Interviewer: The target is an acyl-CoA thioesterase from Novosphingopyxis.

Its sequence: MQKPPRDVAAYPFTTHTETRFQDLDPLGHINNVAYAALFENGRVRFNHSLGLEHPRGTRWLIARVEIDYVAEGFFPEAMEIASGIGQIGNSSWQILSAAFQKSGCVATSVTTLVLTDKNGSMPMDDAMRGVLERARVKGWADS

The starting minibinder: MYYSLKITLERINGKYVYRAEAEAFDKDGNLLARRDKTFPPKYFSSDFLYKAFSALDFSKFSS

The two are predicted to dock like this:
């Protein structure tokens, strides 16, 4: 599986978020749980920016979340949270995320979502597929 | 040292669960520690992610 880009320029959407003193571990670094919350906020804002909503009678099911912690993050430096689309399947898609400070990429995430209804997974329509395709990270190669 | 967290929806005996797996590695990529746990999938939310991370937080177990 291709990893999320660690270059902020590869992503179509970014937000800046303040780091919080309460998110520090005993060693003074941003703790692991904080990154999950930062990425969740980034995904929600990204989806909103795309105008994405699930059709009536359906849900977006999170099938997988991967988070890689690649360097220490620091308070009080702000963090840039990037989001973009990766793999797009028939009923599923990936949101790729990365967190950046002046030192570079400190963490990445891959969230796999599935469009579902009462009967299980269901195919996304062409309008939704088009929105996702236009929001892919740069250089993503399907394999 | 780096580490990863993976949370996957799995079907076990006809029921869905979330399996959370955390692994810690040294700078050369050797596995230092691994933990996993399953959770019932009521609703995937930030609260669930927090609980999964808290149950698998290596900083509390690797000192």
């Amino acid at each position: 599986m291709q990893k999320p880009p660690r270059d902020v320029a590869a992503y179509p959407f970014t937000t800046h978020t303040e780091t919080r003193f309460q998110d520090l571990d005993p060693l003074g670094h941003i703790n692991n749980v904080a990154y999950a919350a930062l990425f969740e906020n980034g995904r929600v804002r990204f989806n909103h920016s795309l105008g994405l909503e699930h059709p009536r009678g359906t849900r977006w099911l999170i099938a997988r979340v991967e988070i890689d912690y690649v360097a220490e993050g620091f308070f009080p430096e702000a963090m840039e949270i990037a989001s973009g689309i990766g793999q797009i399947g028939n009923s599923s898609w990936q949101i790729l995320s990365a967190a950046f400070q002046k030192s570079g990429c400190v963490a990445t995430s891959v969230t796999t979502l599935v469009l579902t209804d009462k009967n299980g997974s269901m195919p996304m329509d062409d309008a939704m597929r088009g929105v996702l395709e236009r929001a892919r990270v740069k250089g993503w190669a399907d394999s | 040292m780096y580490y990863s967290l993976k949370i996957t929806l799995e079907r076990i005996n006809g029921k869905y669960v979330y399996r959370a797996e955390a692994e810690a590695f040294d700078k050369d990529g050797n596995l230092l520690a691994r933990r996993d746990k399953t959770f019932p999938p009521k609703y995937f939310s930030s609260d669930f992610l927090y609980k999964a991370f808290s149950a698998l937080d290596f900083s509390k177990f690797s000192s």

Designer: All structures and binding outcomes here are computed rather than measured.

Interviewer: The first round is M1S/K6R/R11K/S63N. Does it make a better binder?

Designer: Yes, a better one is predicted, and it becomes the incumbent. Binder S1 gains a hydrogen bond to the target's R6, while the unchanged binder Y2 gains a backbone bond to target Y69 and packing on A71. On the binder's first strand, position 6 stays positive, resting on target E66 near the like-charged R64. Binder positions 11 and 63 make no steady contact. No single replacement can take the credit.

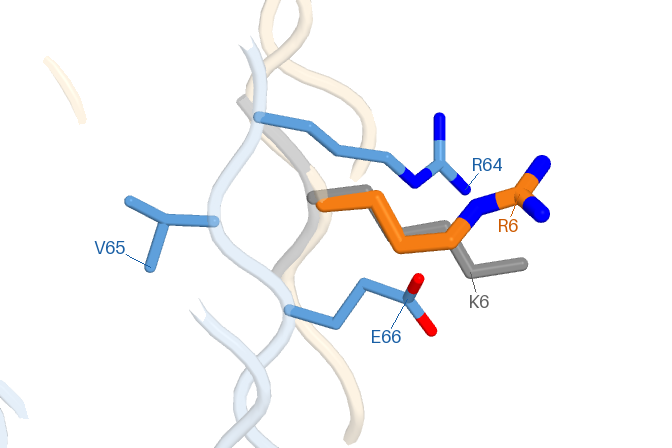
K6R beside target R64, V65 and E66, with the old side chain gray, the new one orange and target residues blue. Dashes in these pictures mark polar contacts in a single prediction; the discussion ignores those that don't recur across predictions.

Interviewer: Is complex formation favored or disfavored by S1H/Y2G/Y3N/I7T?

Designer: Strongly disfavored in the prediction, which finds no reliable binding arrangement. In the incumbent, binder Y2 and Y3 lie against target Y69 and bond to its backbone, and binder I7 pairs with target V65. Removing both rings and introducing a flexible glycine may loosen this strand pairing.

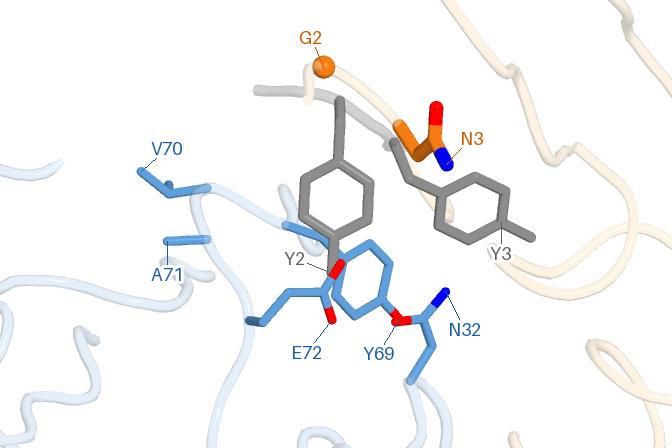
Y2G/Y3N with target N32 and Y69 through E72.

Interviewer: Is binding lower or higher after Y2E/F44I/S46D/L49V?

Designer: Much lower, as modelled, again without a trustworthy pose. Binder Y2 had covered target Y69 through A71, and the loop residue F44 had covered I62 and V65. In the binder's helix, L49 had touched target A36 and S46 had hydrogen-bonded to E40. Aspartate could repel that glutamate, and the other replacements reduce nonpolar surface, so there are several suspects.

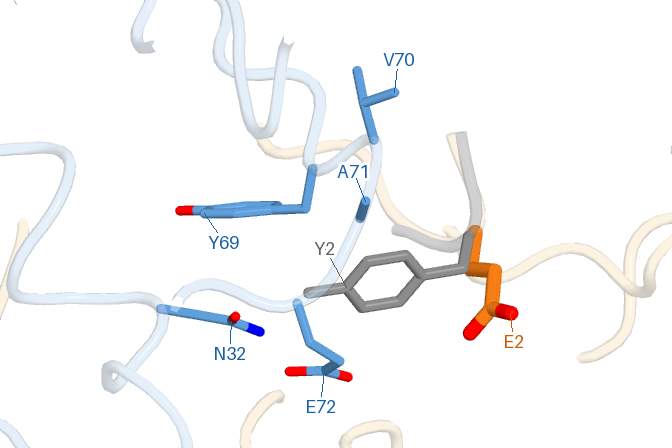
Y2E with target N32 and Y69 through E72.

Interviewer: Does Y2F/L9I improve on the incumbent?

Designer: No, it is predicted to be a poorer binder. Binder F2 keeps the tyrosine's contacts and also reaches target E72. Binder I9, like the leucine, sits against target L61 and A63 and bonds to the A63 backbone. These contacts don't explain the decline.

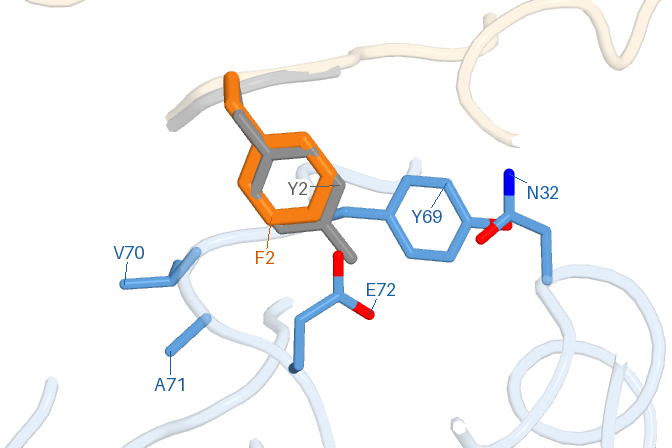
Y2F with target N32 and Y69 through E72.

Interviewer: What does S1Y/R6Q do to complex formation?

Designer: It is predicted to disfavor it. Binder Q6 removes the like-charge pairing with target R64 and hydrogen-bonds to it instead, still touching E66. But binder position 1 loses its bond to the target's R6, and binder Y2 comes away from target Y69 and V70. Those losses may outweigh the local gain.

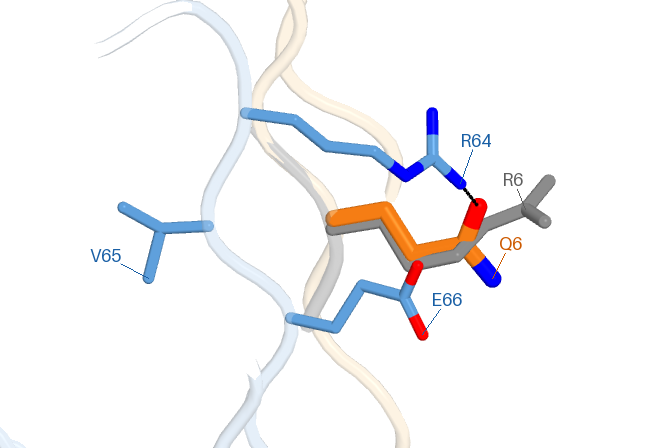
R6Q with target R64, V65 and E66.

Interviewer: Where does binding go after Y3K/E10K/Y50A/F53L?

Designer: Higher, by the prediction, and all four replacements carry forward. Binder K3 keeps the backbone bond to target Y69 without the tyrosine's packing, and binder position 10 stays out of steady contact. In the helix, A50 settles on target V33, which the tyrosine only grazed, and L53 keeps target N32 and V33 but gives up Y69.

The binder's loop residue F58 now lies against target N32 and Y69, perhaps because smaller side chains make room. The gain comes even though binder S1 loses its hydrogen bond and Y2 leaves target Y69.

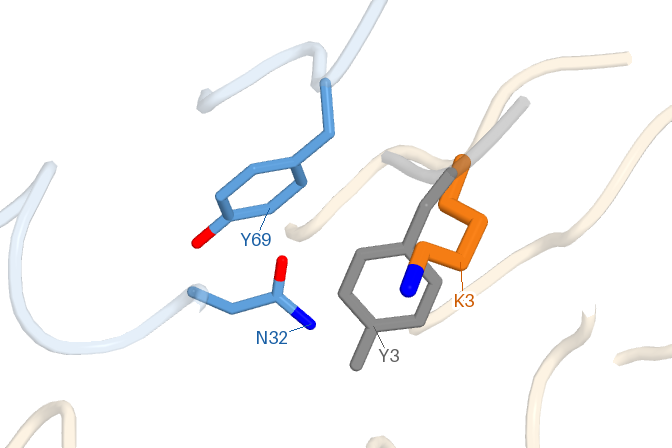
Y3K with target N32 and Y69.

Interviewer: Is the L49I version a better binder?

Designer: Yes, the prediction makes it better, so it is the new incumbent. Both side chains touch target A36, but with isoleucine, binder S46 also nestles against target A36 and E40, and binder K3 against Y69. Isoleucine branches closer to the backbone, and that shape may seat the binder's helix more snugly.

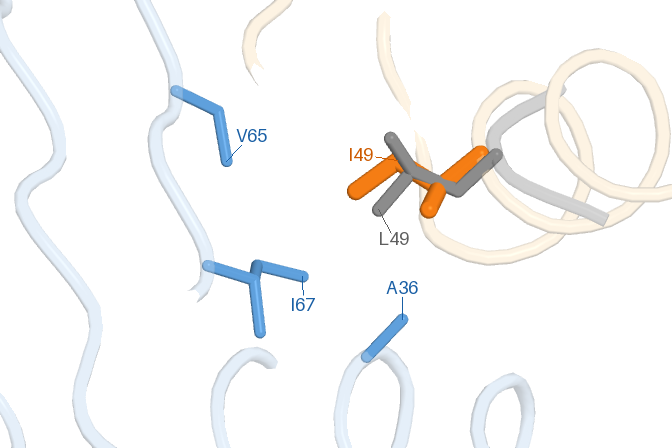
L49I with target A36, V65 and I67.

Interviewer: Is the complex favored or disfavored by K3P/I7K?

Designer: Heavily disfavored, with no dependable pose predicted. Binder K3 and I7 had made backbone bonds to target Y69 and V65. Proline has no amide hydrogen to donate and fits strands poorly, while lysine puts a charge in a formerly nonpolar position. Either could upset the pairing.

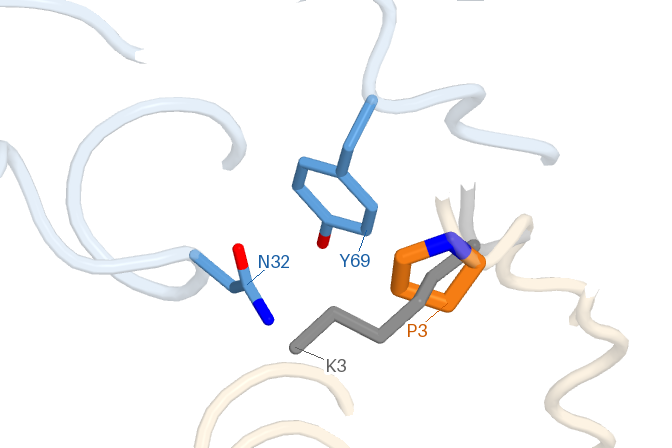
K3P with target N32 and Y69.

Interviewer: Is binding lower or higher with L5K alone?

Designer: Far lower in the model, which no longer places the binder with confidence. Binder L5 had paired with target I67 through its backbone, something lysine could also do. I therefore infer that the side chain matters, perhaps because this spot is too sheltered for a charge.

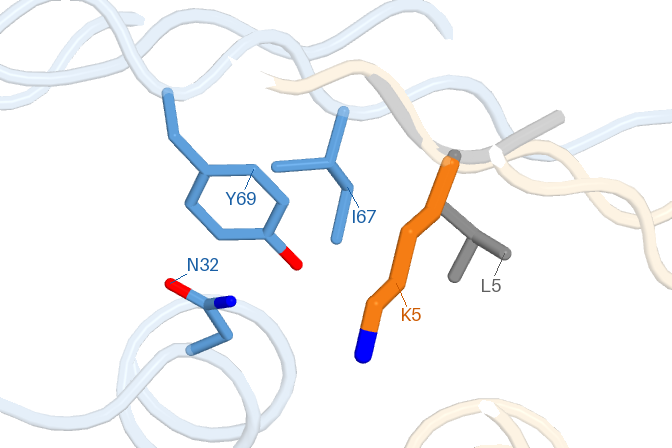
L5K with target N32, I67 and Y69.

Interviewer: Does K3R/Y18F/F44L/A50L give a better binder?

Designer: No, a far poorer one is predicted. Binder R3 keeps the backbone bond to target Y69 but loses the packing. On the binder's second strand, F18 lacks the hydroxyl, and the bond to the backbone of target I62 disappears. Binder L44 still touches target I62 and V65, and L50 still touches V33. Such modest contact changes don't fully explain so large a drop.

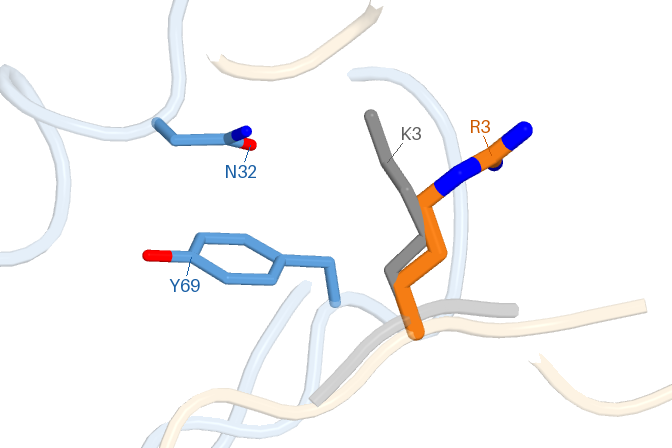
K3R with target N32 and Y69.

Interviewer: How does complex formation respond to K3D/L5T/S45R/F58Y?

Designer: It is strongly disfavored, as computed. Binder D3 and T5 keep their backbone pairing, and T5 even hydrogen-bonds to target Y69. The loop's R45 only brushes target E40, as serine did. However, binder Y58 has no steady contact, A50 leaves target V33, L53 leaves N32, and binder R6 stops packing on target R64. The added bond apparently cannot offset the lost packing.

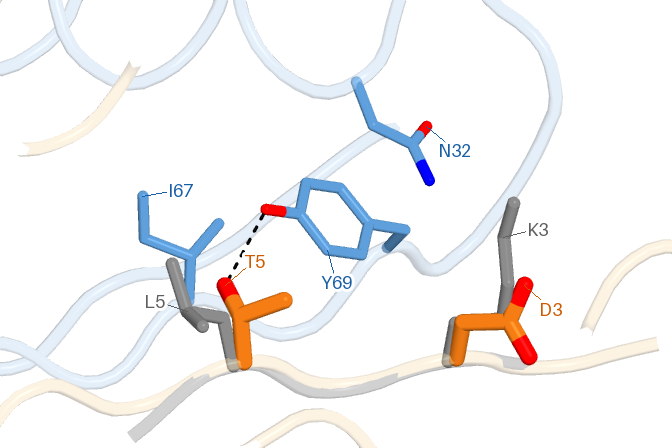
L5T/K3D with target N32, I67 and Y69.

Interviewer: Does F58Q raise or lower binding?

Designer: It lowers predicted binding. The binder's phenylalanine had rested on target N32 and Y69, whereas glutamine finds no lasting partner, although binder L5 gains contact with target I67. Since tyrosine also lost contact in the previous round, this position seems to suit a nonpolar ring.

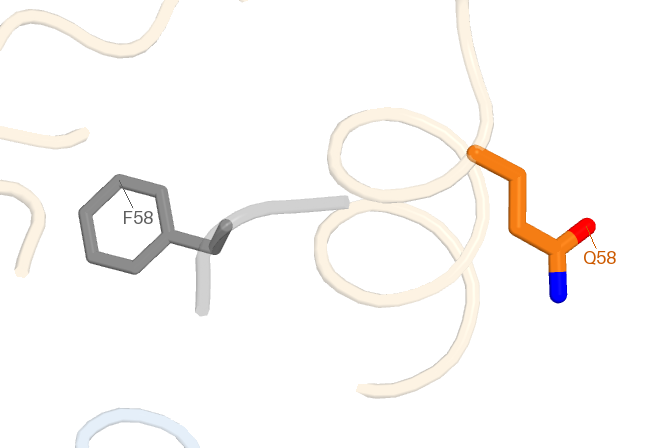
F58Q, with the old binder laid onto the new pose and no target residue near enough to draw.

Interviewer: Is the Y18W/S45N version better than the incumbent?

Designer: No, they are predicted to be on par, so the incumbent stays. Binder W18 gives up the bond to target I62 and only skims I62 and A63, while N45 loses a marginal contact with target E40. Binder T8 gains packing on target R64, but K3 and S46 lose some of theirs. The tyrosine's bond seems dispensable in this setting.

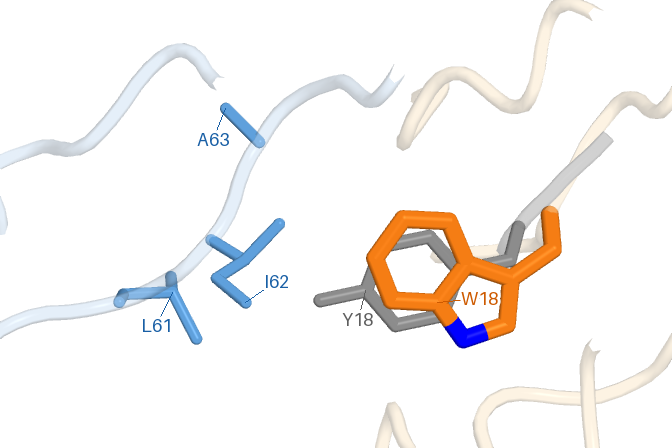
Y18W with target L61, I62 and A63.

Interviewer: Is complex formation favored or disfavored by S4T/E23D?

Designer: Favored, according to the prediction, and both replacements are kept. Binder S4 had hardly reached the target's strand, whereas T4 leans on target E66 and hydrogen-bonds to D68. Threonine suits strands and offers a methyl group alongside its hydroxyl. It is the likelier contributor, since position 23 on the binder's second strand has no steady contact either way, but neither is tested alone. Binder K3 loses its packing on target Y69.

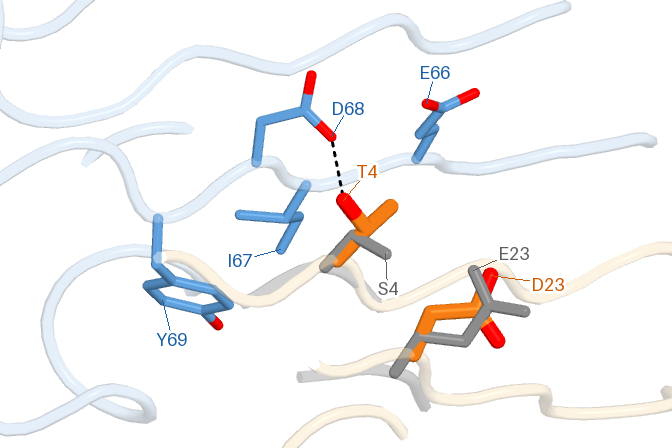
S4T/E23D with target E66, I67, D68 and Y69.

Interviewer: Is binding lower or higher after I49L?

Designer: Much lower, the model says. In this incumbent, binder I49 spans target A36 and I67, linking the target's helix and strand. Leucine reaches only A36, and binder S46 loses its packing on target A36 and E40. This mirrors the earlier L49I round and suggests that shape matters even between isomers.

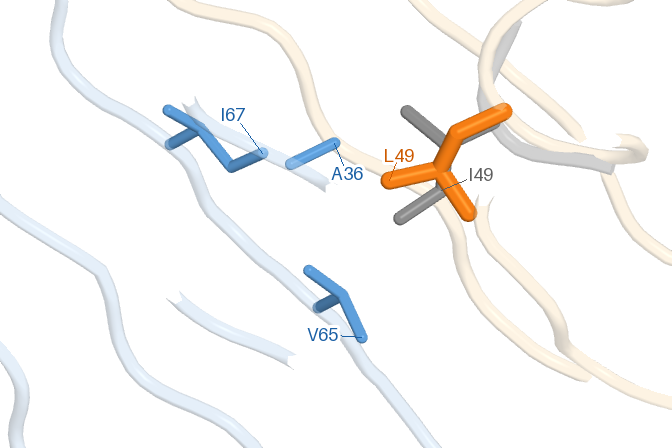
I49L with target A36, V65 and I67.

Interviewer: Does Y18W/A24V make a better binder?

Designer: No, it is predicted to be far poorer. Binder W18 trades the bond to target I62 for packing on A63, and binder S46 loses its packing on target A36 and A37 and a backbone bond to E40. Position 24, on the binder's second strand, makes no steady contact before or after. Since tryptophan was tolerated earlier, valine may be disturbing the binder's own fold, though the backgrounds differ.

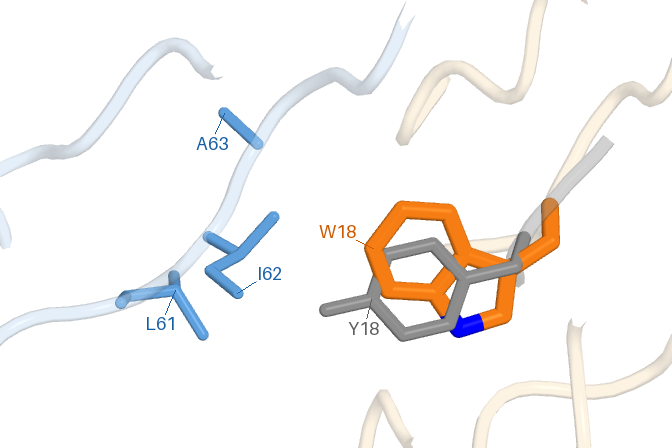
Y18W with target L61, I62 and A63.

Interviewer: Which design comes out best overall?

Designer: The incumbent from the S4T/E23D round, which carries M1S/Y3K/S4T/K6R/E10K/R11K/E23D/L49I/Y50A/F53L/S63N. It is predicted to bind far better than the start, with a confidently modelled interface.

Its sequence: SYKTLRITLKKINGKYVYRAEADAFDKDGNLLARRDKTFPPKYFSSDFIAKALSALDFSKFSN

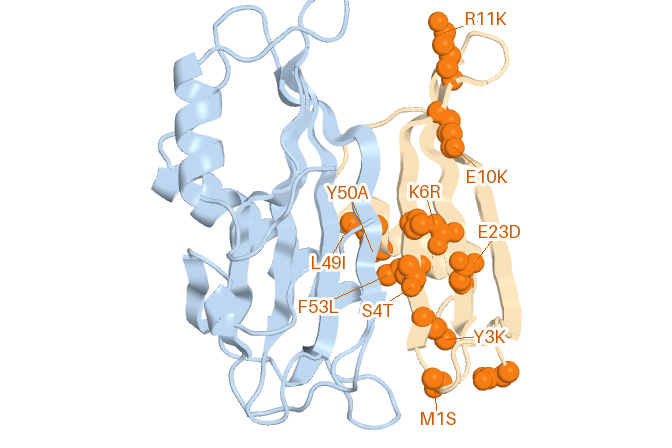
The whole final complex, with the target pale blue, the binder pale orange and side chains that differ from the start as orange spheres.

Interviewer: What does this target want from a binder?

Designer: The predictions favor a strand paired along the target's own, with the backbones of binder positions 3, 5, 7 and 9 bonded to target Y69, I67, V65 and A63. Position 3 accepts tyrosine or lysine, while the best design keeps nonpolar side chains at 5, 7 and 9. Between them, binder T4 and T8 offer hydroxyls to target D68 and R64. Nearby, binder F44 covers target I62 and V65, and Y18 bonds to the I62 backbone.

Against the target's helix, they favor well-fitted side chains: serine at binder position 46 for target E40, isoleucine at 49 for A36 and I67, alanine at 50 and leucine at 53 around V33, and phenylalanine at 58 for N32 and Y69.

The clearest things to avoid, each predicted to weaken binding alone, are lysine at binder position 5, leucine at 49 and glutamine at 58. Proline or glycine in the pairing strand and an acidic residue facing target E40 also look risky, though they appear only alongside other replacements.